Designing a minibinder against signal recognition particle 19 kDa protein

A tryptophan sits in a histidine-rich loop at one edge of this site on the signal recognition particle 19 kDa protein from Methanomicrobiales. Beside it lie tyrosines and a scattering of charged side chains, and facing them is a helical minibinder of 90 residues. All structures and effects described here are computed, and none comes from a binding measurement.

Target sequence: MGTERILYPCYFNGTLTRAEGRRIPKSLALKSPKIQDIERTARRIGISDVVIEPNSHPAHWSHREGRLRISWDGSKESLIRKITKNLPEKQ

Starting binder: MDYENVTPEQVVELFRKMHRAMVNGESPFRTFAYYEQIEDALEDNPAAFLEAVRIIRRELRQGLRSGTPRQREALREVRAAIRLLLRRMQ

Here is the predicted structure of the unmutated complex.
């Protein structure tokens, strides 16, 4: 139904700067989240079309933990906000 | 950035930033961030992305002839990134 969106764990990672790929406020971010943390959050809030797949990039891509492919009708920004609102508490 | 209304020129600038980050030895996270923004543009505005690819390929041809070895190596990685992104569109 919706547009296919690719999400990376770095979007939600509080150890990174925005220039390094973080896309949410640091106060809301997790410390080095794993792709499974983001996947679980997405599924918990009702998103059914969530697929983990390997990253591909010519540089050191093999060191990345993967990415999510999600079908989403709204903007990518709204998807990121909805996931962020439902991330587990920082610990 | 408003990726639905992104212009081809804005996407070209993201490709150029990615190349500069590689040449300057910046963190791989910064390189990935530019790649990921280009991917956002592909998701929201495939036409602008394709036009940007046309422009960047011309720049790649020129740079691969005349660049320093470090610049050329980075351009080959940009070329590989384009191939990966185009595979999403098949």
């Amino acid at each position: 139904m919706g547009t296919e969106r690719i999400l990376y764990p770095c979007y939600f990672n509080g150890t990174l700067t925005r220039a390094e790929g973080r896309r949410i406020p640091k106060s809301l971010a997790l410390k080095s989240p794993k792709i499974q943390d983001i996947e679980r959050t997405a599924r918990r809030i009702g998103i059914s079309d969530v697929v983990i797949e390997p990253n591909s990039h010519p540089a050191h891509w093999s060191h990345r933990e993967g990415r999510l492919r999600i079908s989403w009708d709204g903007s990518k920004e709204s998807l990121i906000r909805k996931i962020t609102k439902n991330l587990p508490e920082k610990q | 950035m408003d990726y639905e209304n992104v212009t081809p020129e804005q996407v070209v600038e993201l490709f150029r930033k990615m190349h500069r980050a590689m040449v300057n030895g910046e963190s791989p996270f910064r390189t990935f961030a530019y790649y990921e923004q280009i991917e956002d543009a592909l998701e929201d505005n495939p036409a602008a992305f394709l036009e940007a690819v046309r422009i960047i390929r011309r720049e790649l041809r020129q740079g691969l002839r005349s660049g320093t070895p470090r610049q050329r190596e980075a351009l080959r990685e940009v070329r590989a990134a384009i191939r990966l992104l185009l595979r999403r569109m098949q």

The binder's helix 2 runs across the site. Its aromatic early turns meet the target's Leu16, His57 and Trp61, and its acidic later turns meet the target's Arg5, Arg23, Arg67 and Lys76. Helix 4 adds contacts alongside. Every substitution below is made in the binder, starting from the best design so far.

Glu39→His is predicted to diminish binding. The glutamate lies against the target's Ile6, hydrogen-bonds to Tyr8 and forms a salt bridge with Arg67. A mostly neutral histidine is a poor substitute for that carboxylate, which may explain why the candidate cannot be placed reliably on the target. Glu39 stays.

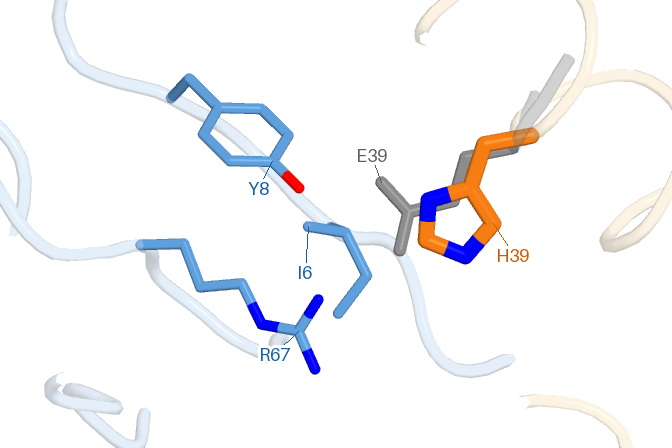
Glu39→His beside the target's Ile6, Tyr8 and Arg67, with the old side chain gray, the new one orange and target residues blue. Here and below, any dashes link polar atoms that lie close in one sampled model; only those that persist from model to model count as bonds in the text.

Phe29→Arg/Arg30→Tyr scores above the starting design. Arg29 keeps the phenylalanine's contacts with the target's Leu16 and Glu20 and adds a salt bridge to Glu65. Tyr30 touches the target's Ala19, as the old arginine does, and also Glu20. The positive charge thus moves to where it finds a partner, though the gain belongs to the pair. Both are carried forward.

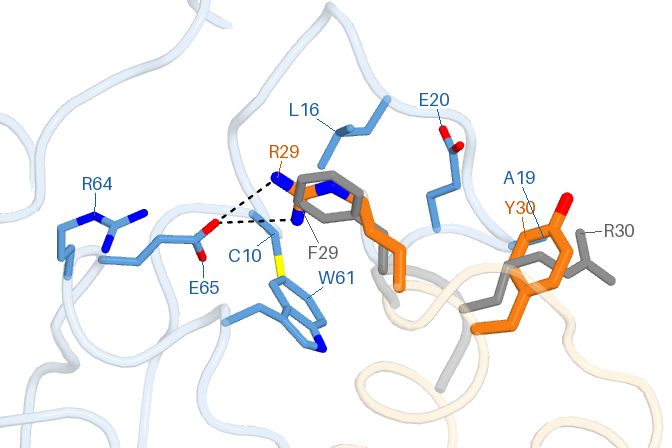
Phe29→Arg/Arg30→Tyr among the target's Leu16, Ala19, Glu20, Trp61 and Glu65.

With Tyr30→Trp/Ala81→Ile, predicted affinity is far lower, and no dependable binding pose emerges. Tyr30 rests against the target's Ala19 and Glu20, while Ala81 on helix 4 only grazes Pro58. Both replacements are bulkier, so crowding at either spot is plausible. Neither is kept.

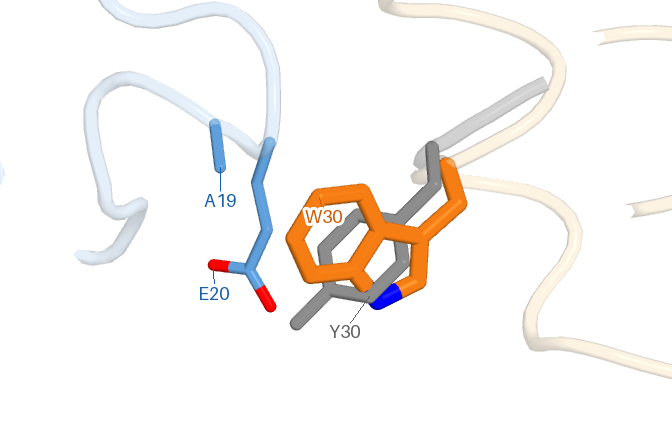
Tyr30→Trp next to the target's Ala19 and Glu20.

Gln37→Trp/Arg88→Tyr scores far below the best design so far. Gln37 makes only a glancing contact with the target's Arg23, but Arg88 on helix 4 lies along Ile6 and hydrogen-bonds to the backbone of the target's Glu4. Rigid rings may fit poorly in place of these flexible polar chains, although the modelled complex is too uncertain to say.

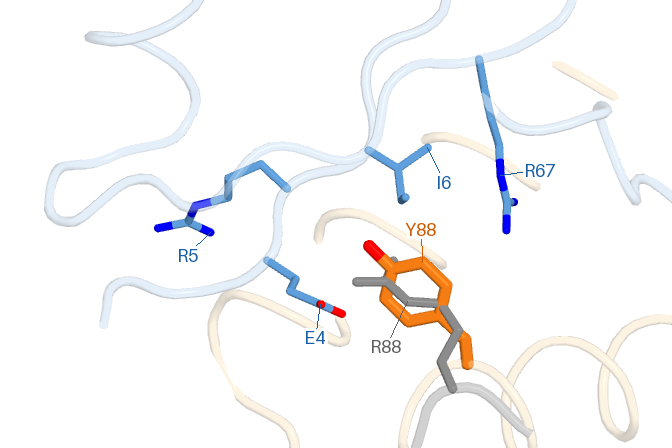
Arg88→Tyr, overlaid on the earlier design's pose, near the target's Glu4, Arg5, Ile6 and Arg67.

Phe32→His is predicted to boost binding. The phenylalanine, on helix 2, touches the target's Tyr8, His57, Trp61 and Ser62; histidine stays against His57 and Trp61 and picks up His63. Nearby, the binder's Thr31 meets Trp61 and its Glu36 hydrogen-bonds to His57, while Glu43 and Arg88 give up some contacts. A smaller, more polar ring seems to suit this loop, and His32 is retained.

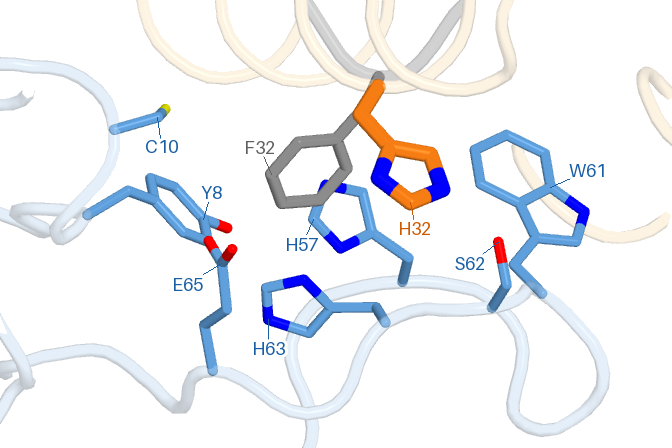
Phe32→His with the target's Tyr8, His57, Trp61, Ser62 and His63.

Arg29→His/Asp44→His is predicted to bind much more weakly, and its position on the target is uncertain. Each substitution removes the charge behind a salt bridge, from Arg29 to the target's Glu65 and from Asp44 to the target's Arg5. Losing ion pairs at both ends of helix 2 is a likely cause, but their shares cannot be separated.

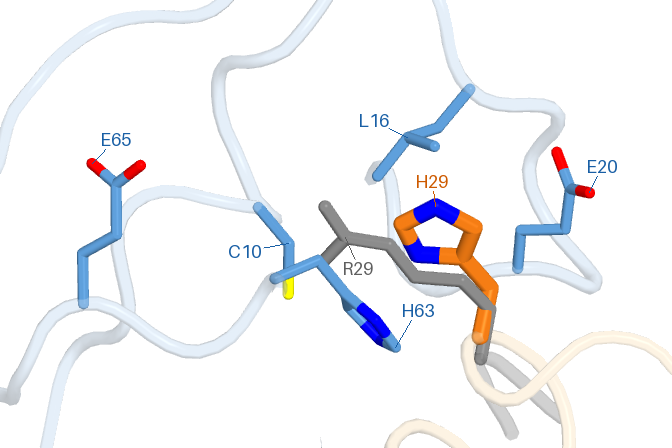
Arg29→His near the target's Leu16, Glu20, His63 and Glu65.

Arg29→Gln scores below the best design so far. Glutamine still lies against the target's Leu16 and Glu20, and the binder's Ala33 gains a contact with Glu20, but the salt bridge to Glu65 is gone. Since nothing else is substituted, this is good evidence that the arginine's charge contributes beyond its packing.

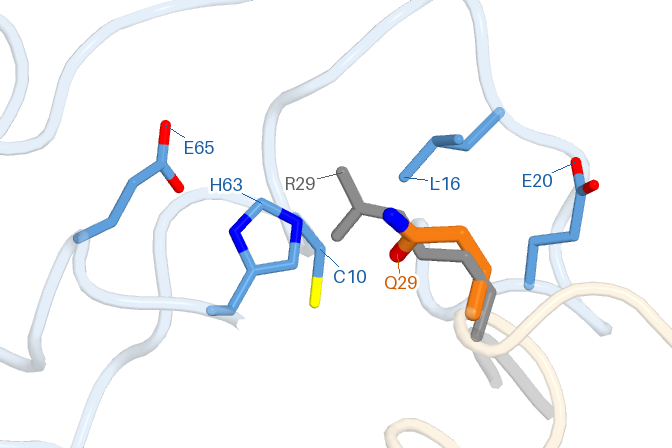
Arg29→Gln beside the target's Leu16, Glu20 and Glu65.

For Arg29→Leu/Asp40→Leu, predicted affinity is much lower, with no trustworthy arrangement of the two chains. Arg29 ordinarily pairs with the target's Glu65, and Asp40 with Arg23 and Lys76. Leucine can form none of these salt bridges and would put hydrocarbon next to charged groups, probably a poor exchange.

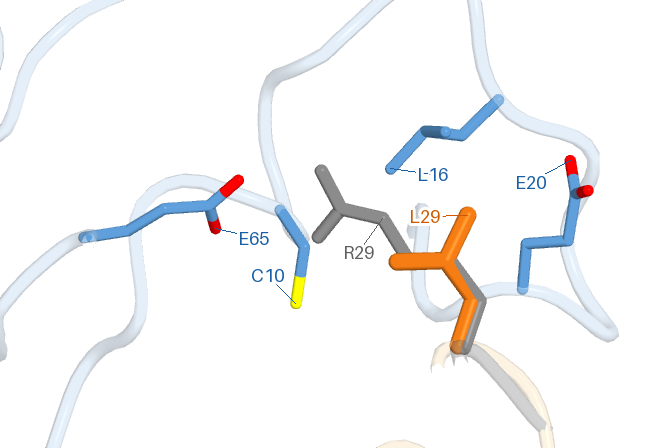
Arg29→Leu, superimposed on the earlier design's pose, with the target's Cys10, Leu16, Glu20 and Glu65.

Ser27→Gly/Ala81→Val is predicted to diminish binding sharply. Position 27, in the loop before helix 2, has no lasting target contact either way, and valine loses the alanine's faint touch on the target's Pro58. Elsewhere, the binder's Arg29 and Glu36 lose their polar links to Glu65 and His57. The effect looks indirect, perhaps through a looser loop or a β-branched residue unsettling helix 4.

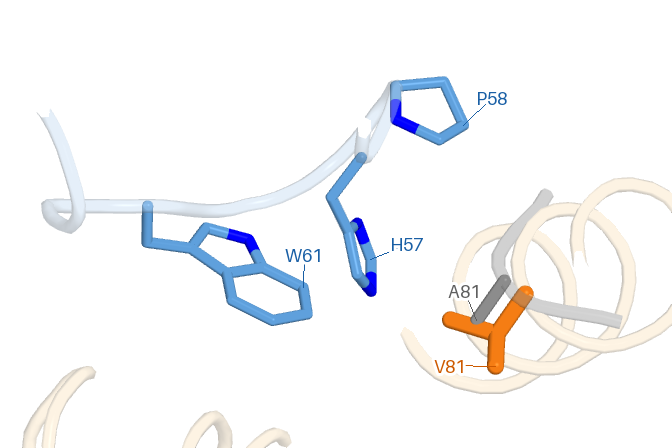
Ala81→Val near the target's His57, Pro58 and Trp61.

His32→Gln/Tyr35→Asp scores well below the best design so far and yields no credible pose. Both original rings face the target's His57 and Trp61, and Tyr35 also touches Pro58 and hydrogen-bonds to the backbone of Ser56. Removing them together presumably leaves that loop without the flat surfaces it rests on.

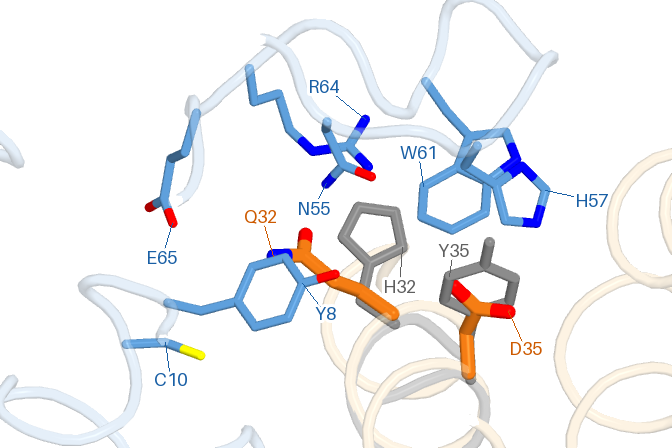
His32→Gln/Tyr35→Asp with the target's Tyr8, His57, Trp61 and Glu65.

Ser27→Thr/Ala80→Pro is predicted to bind more weakly. Neither original residue holds a steady contact; the threonine now brushes the target's Glu20 and the proline brushes Pro58. The binder's His32 even gains a hydrogen bond to the backbone of Trp61, so the contacts do not explain the decline. Proline may strain helix 4.

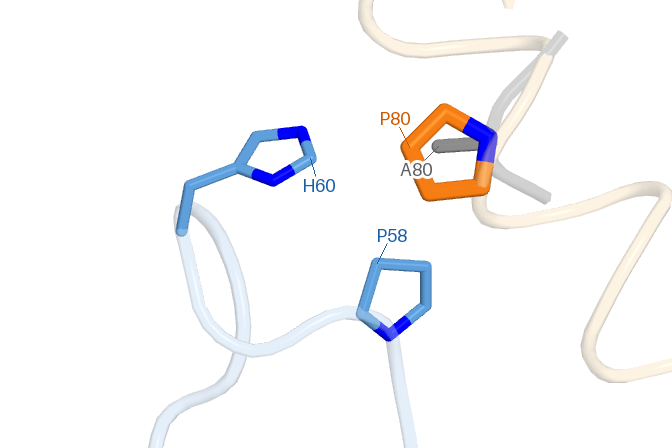
Ala80→Pro beside the target's Pro58 and His60.

Arg29→Pro scores far below the best design so far. Proline keeps the contacts with the target's Leu16 and Glu20 but has no charge to offer Glu65. Glutamine loses the same bridge at less cost, so proline's short, constrained ring may carry a further penalty at the start of helix 2.

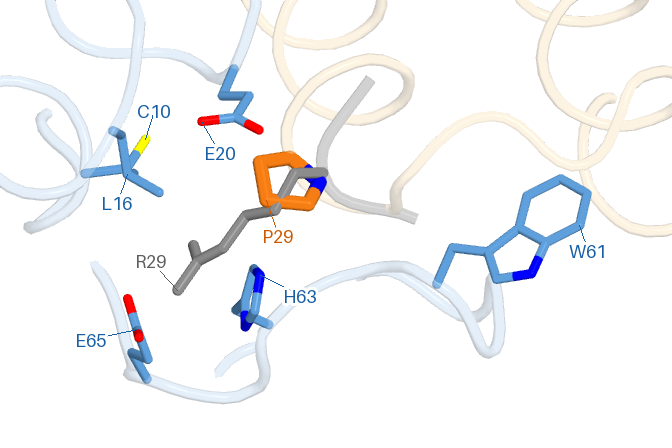
Arg29→Pro among the target's Leu16, Glu20, Trp61 and Glu65.

Asp40→Trp is predicted to diminish binding greatly, leaving the binder without a well-defined placement. The aspartate forms salt bridges with the target's Arg23 and Lys76, and tryptophan brings bulk without charge. Here a single substitution suffices for the loss, suggesting that this basic patch needs its small acidic partner.

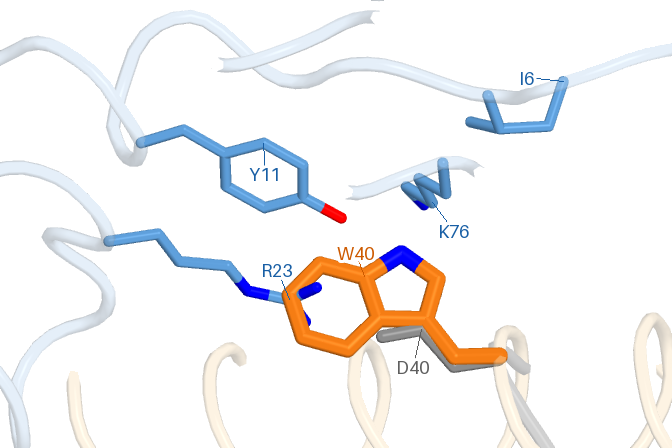
Asp40→Trp, laid over the earlier design's pose, with the target's Ile6, Tyr11, Arg23 and Lys76.

With Glu4→Arg/Glu36→Ser, predicted affinity is much higher. The binder's position 4 lies in a loop and has no steady target contact before or after. Glu36 touches the target's Tyr8 and hydrogen-bonds to His57; serine instead nestles against Tyr8 and Tyr11 and hydrogen-bonds to Arg23. The binder's Pro28 now meets Trp61, while its Met22 and Thr31 lose that contact. A smaller side chain may let helix 2 seat better, but Arg4 also shifts the overall charge, and neither is tested alone. Both are carried forward.

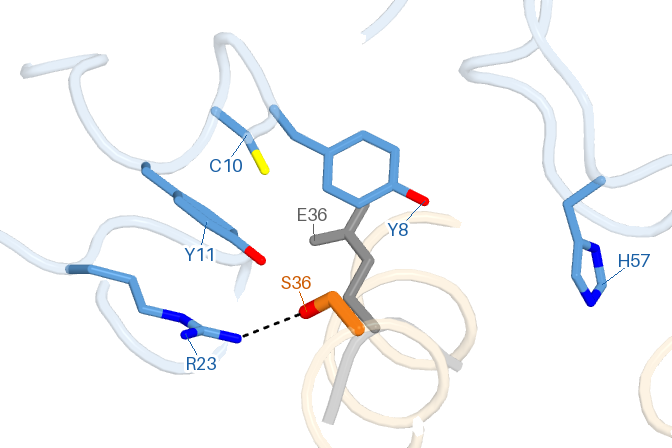
Glu36→Ser with the target's Tyr8, Tyr11, Arg23 and His57.

Arg4→Tyr/Glu39→Asp is predicted to bind far more weakly, and its docking is unreliable. The binder's Arg4 has no lasting partner, whereas Glu39 hydrogen-bonds to the target's Tyr8 and pairs with Arg67. Aspartate keeps the charge but is a methylene shorter and may fall short of them. The change at position 4 could also contribute.

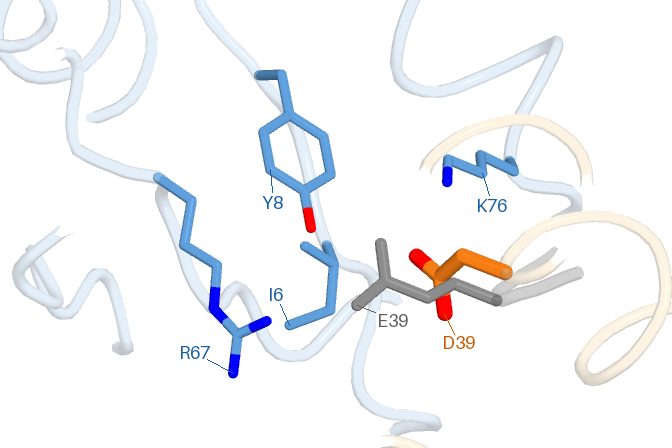
Glu39→Asp near the target's Ile6, Tyr8, Arg67 and Lys76.

Asp44→Glu/Arg88→Tyr scores far below the best design so far. Glu44 preserves the salt bridge to the target's Arg5, although the binder's Glu43 loses its own. Tyr88 hydrogen-bonds to the target's Arg67 but gives up the arginine's salt bridge with the target's Glu4 and its contact with Ile6. The new hydrogen bond appears too little to repay those losses.

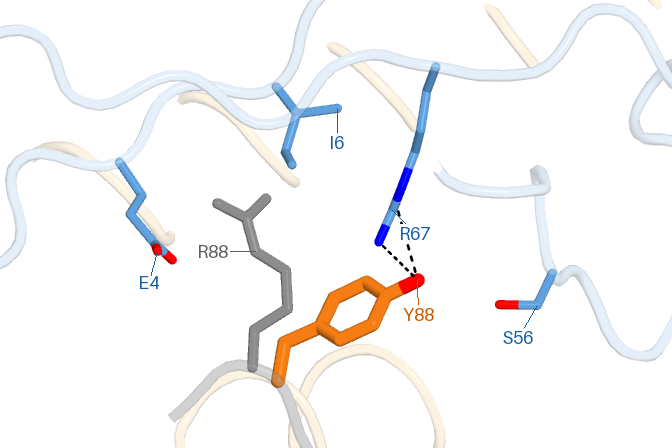
Arg88→Tyr with the target's Glu4, Ile6, Ser56 and Arg67.

Predicted affinity is also much lower for Arg29→Tyr/Arg88→Lys. Tyr29 still touches the target's Leu16 and Glu20, and trades Trp61 for His63, but cannot form the salt bridge to Glu65. Lys88, though positive, loses the bridge to the target's Glu4 and only skims Ile6. Either loss may matter, and both arginines stay.

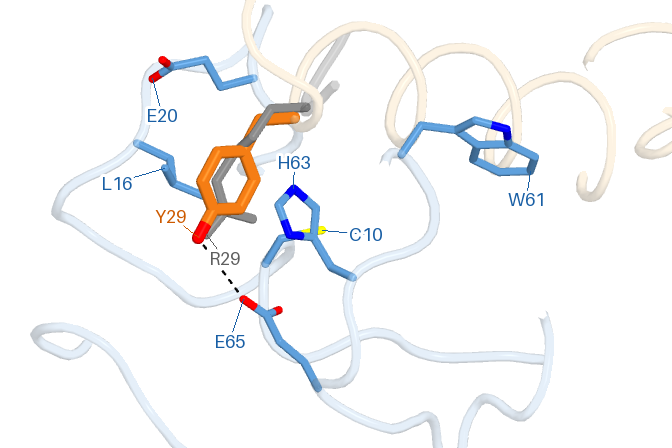
Arg29→Tyr beside the target's Leu16, Glu20, Trp61, His63 and Glu65.

The best design overall carries Glu4→Arg/Phe29→Arg/Arg30→Tyr/Phe32→His/Glu36→Ser. It scores far above the starting design, and its interface is predicted with confidence.

Final binder: MDYRNVTPEQVVELFRKMHRAMVNGESPRYTHAYYSQIEDALEDNPAAFLEAVRIIRRELRQGLRSGTPRQREALREVRAAIRLLLRRMQ

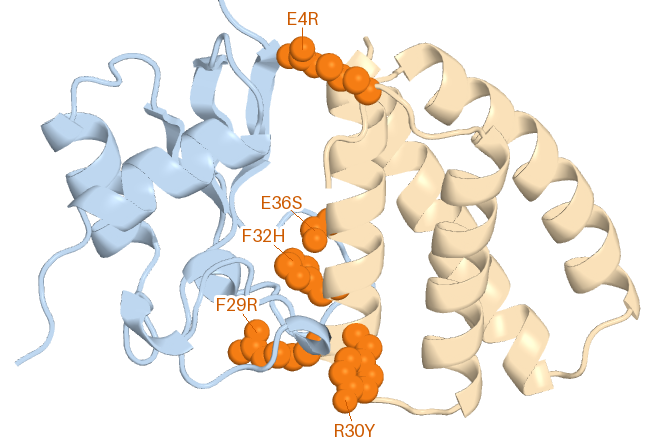
The whole final complex, with the target pale blue, the binder pale orange and the side chains that differ from the start as orange spheres.

The predictions favor a binder whose helix 2 matches the target's charges along its length. At one end, that means arginine at 29, lying over the target's Leu16 and reaching Glu65. Toward the other, it means Glu39 for the target's Tyr8 and Arg67, Asp40 for Arg23 and Lys76, and Asp44 for Arg5, supported by Glu43, which is never varied. On helix 4, arginine at 88 is preferred opposite the target's Glu4 and Ile6.

Between these charges, the models favor rings and a small polar residue: Tyr30 against the target's Ala19 and Glu20, His32 and Tyr35 at the histidine-rich loop, and Ser36 beside Tyr8, Tyr11 and Arg23. Of these, only His32 is tested alone. The predictions argue against neutral or bulky replacements for the salt-bridging residues, and against proline at 29. More tentatively, because they come from paired substitutions, they also disfavor shortening Glu39, proline at 80 and β-branched side chains at 81.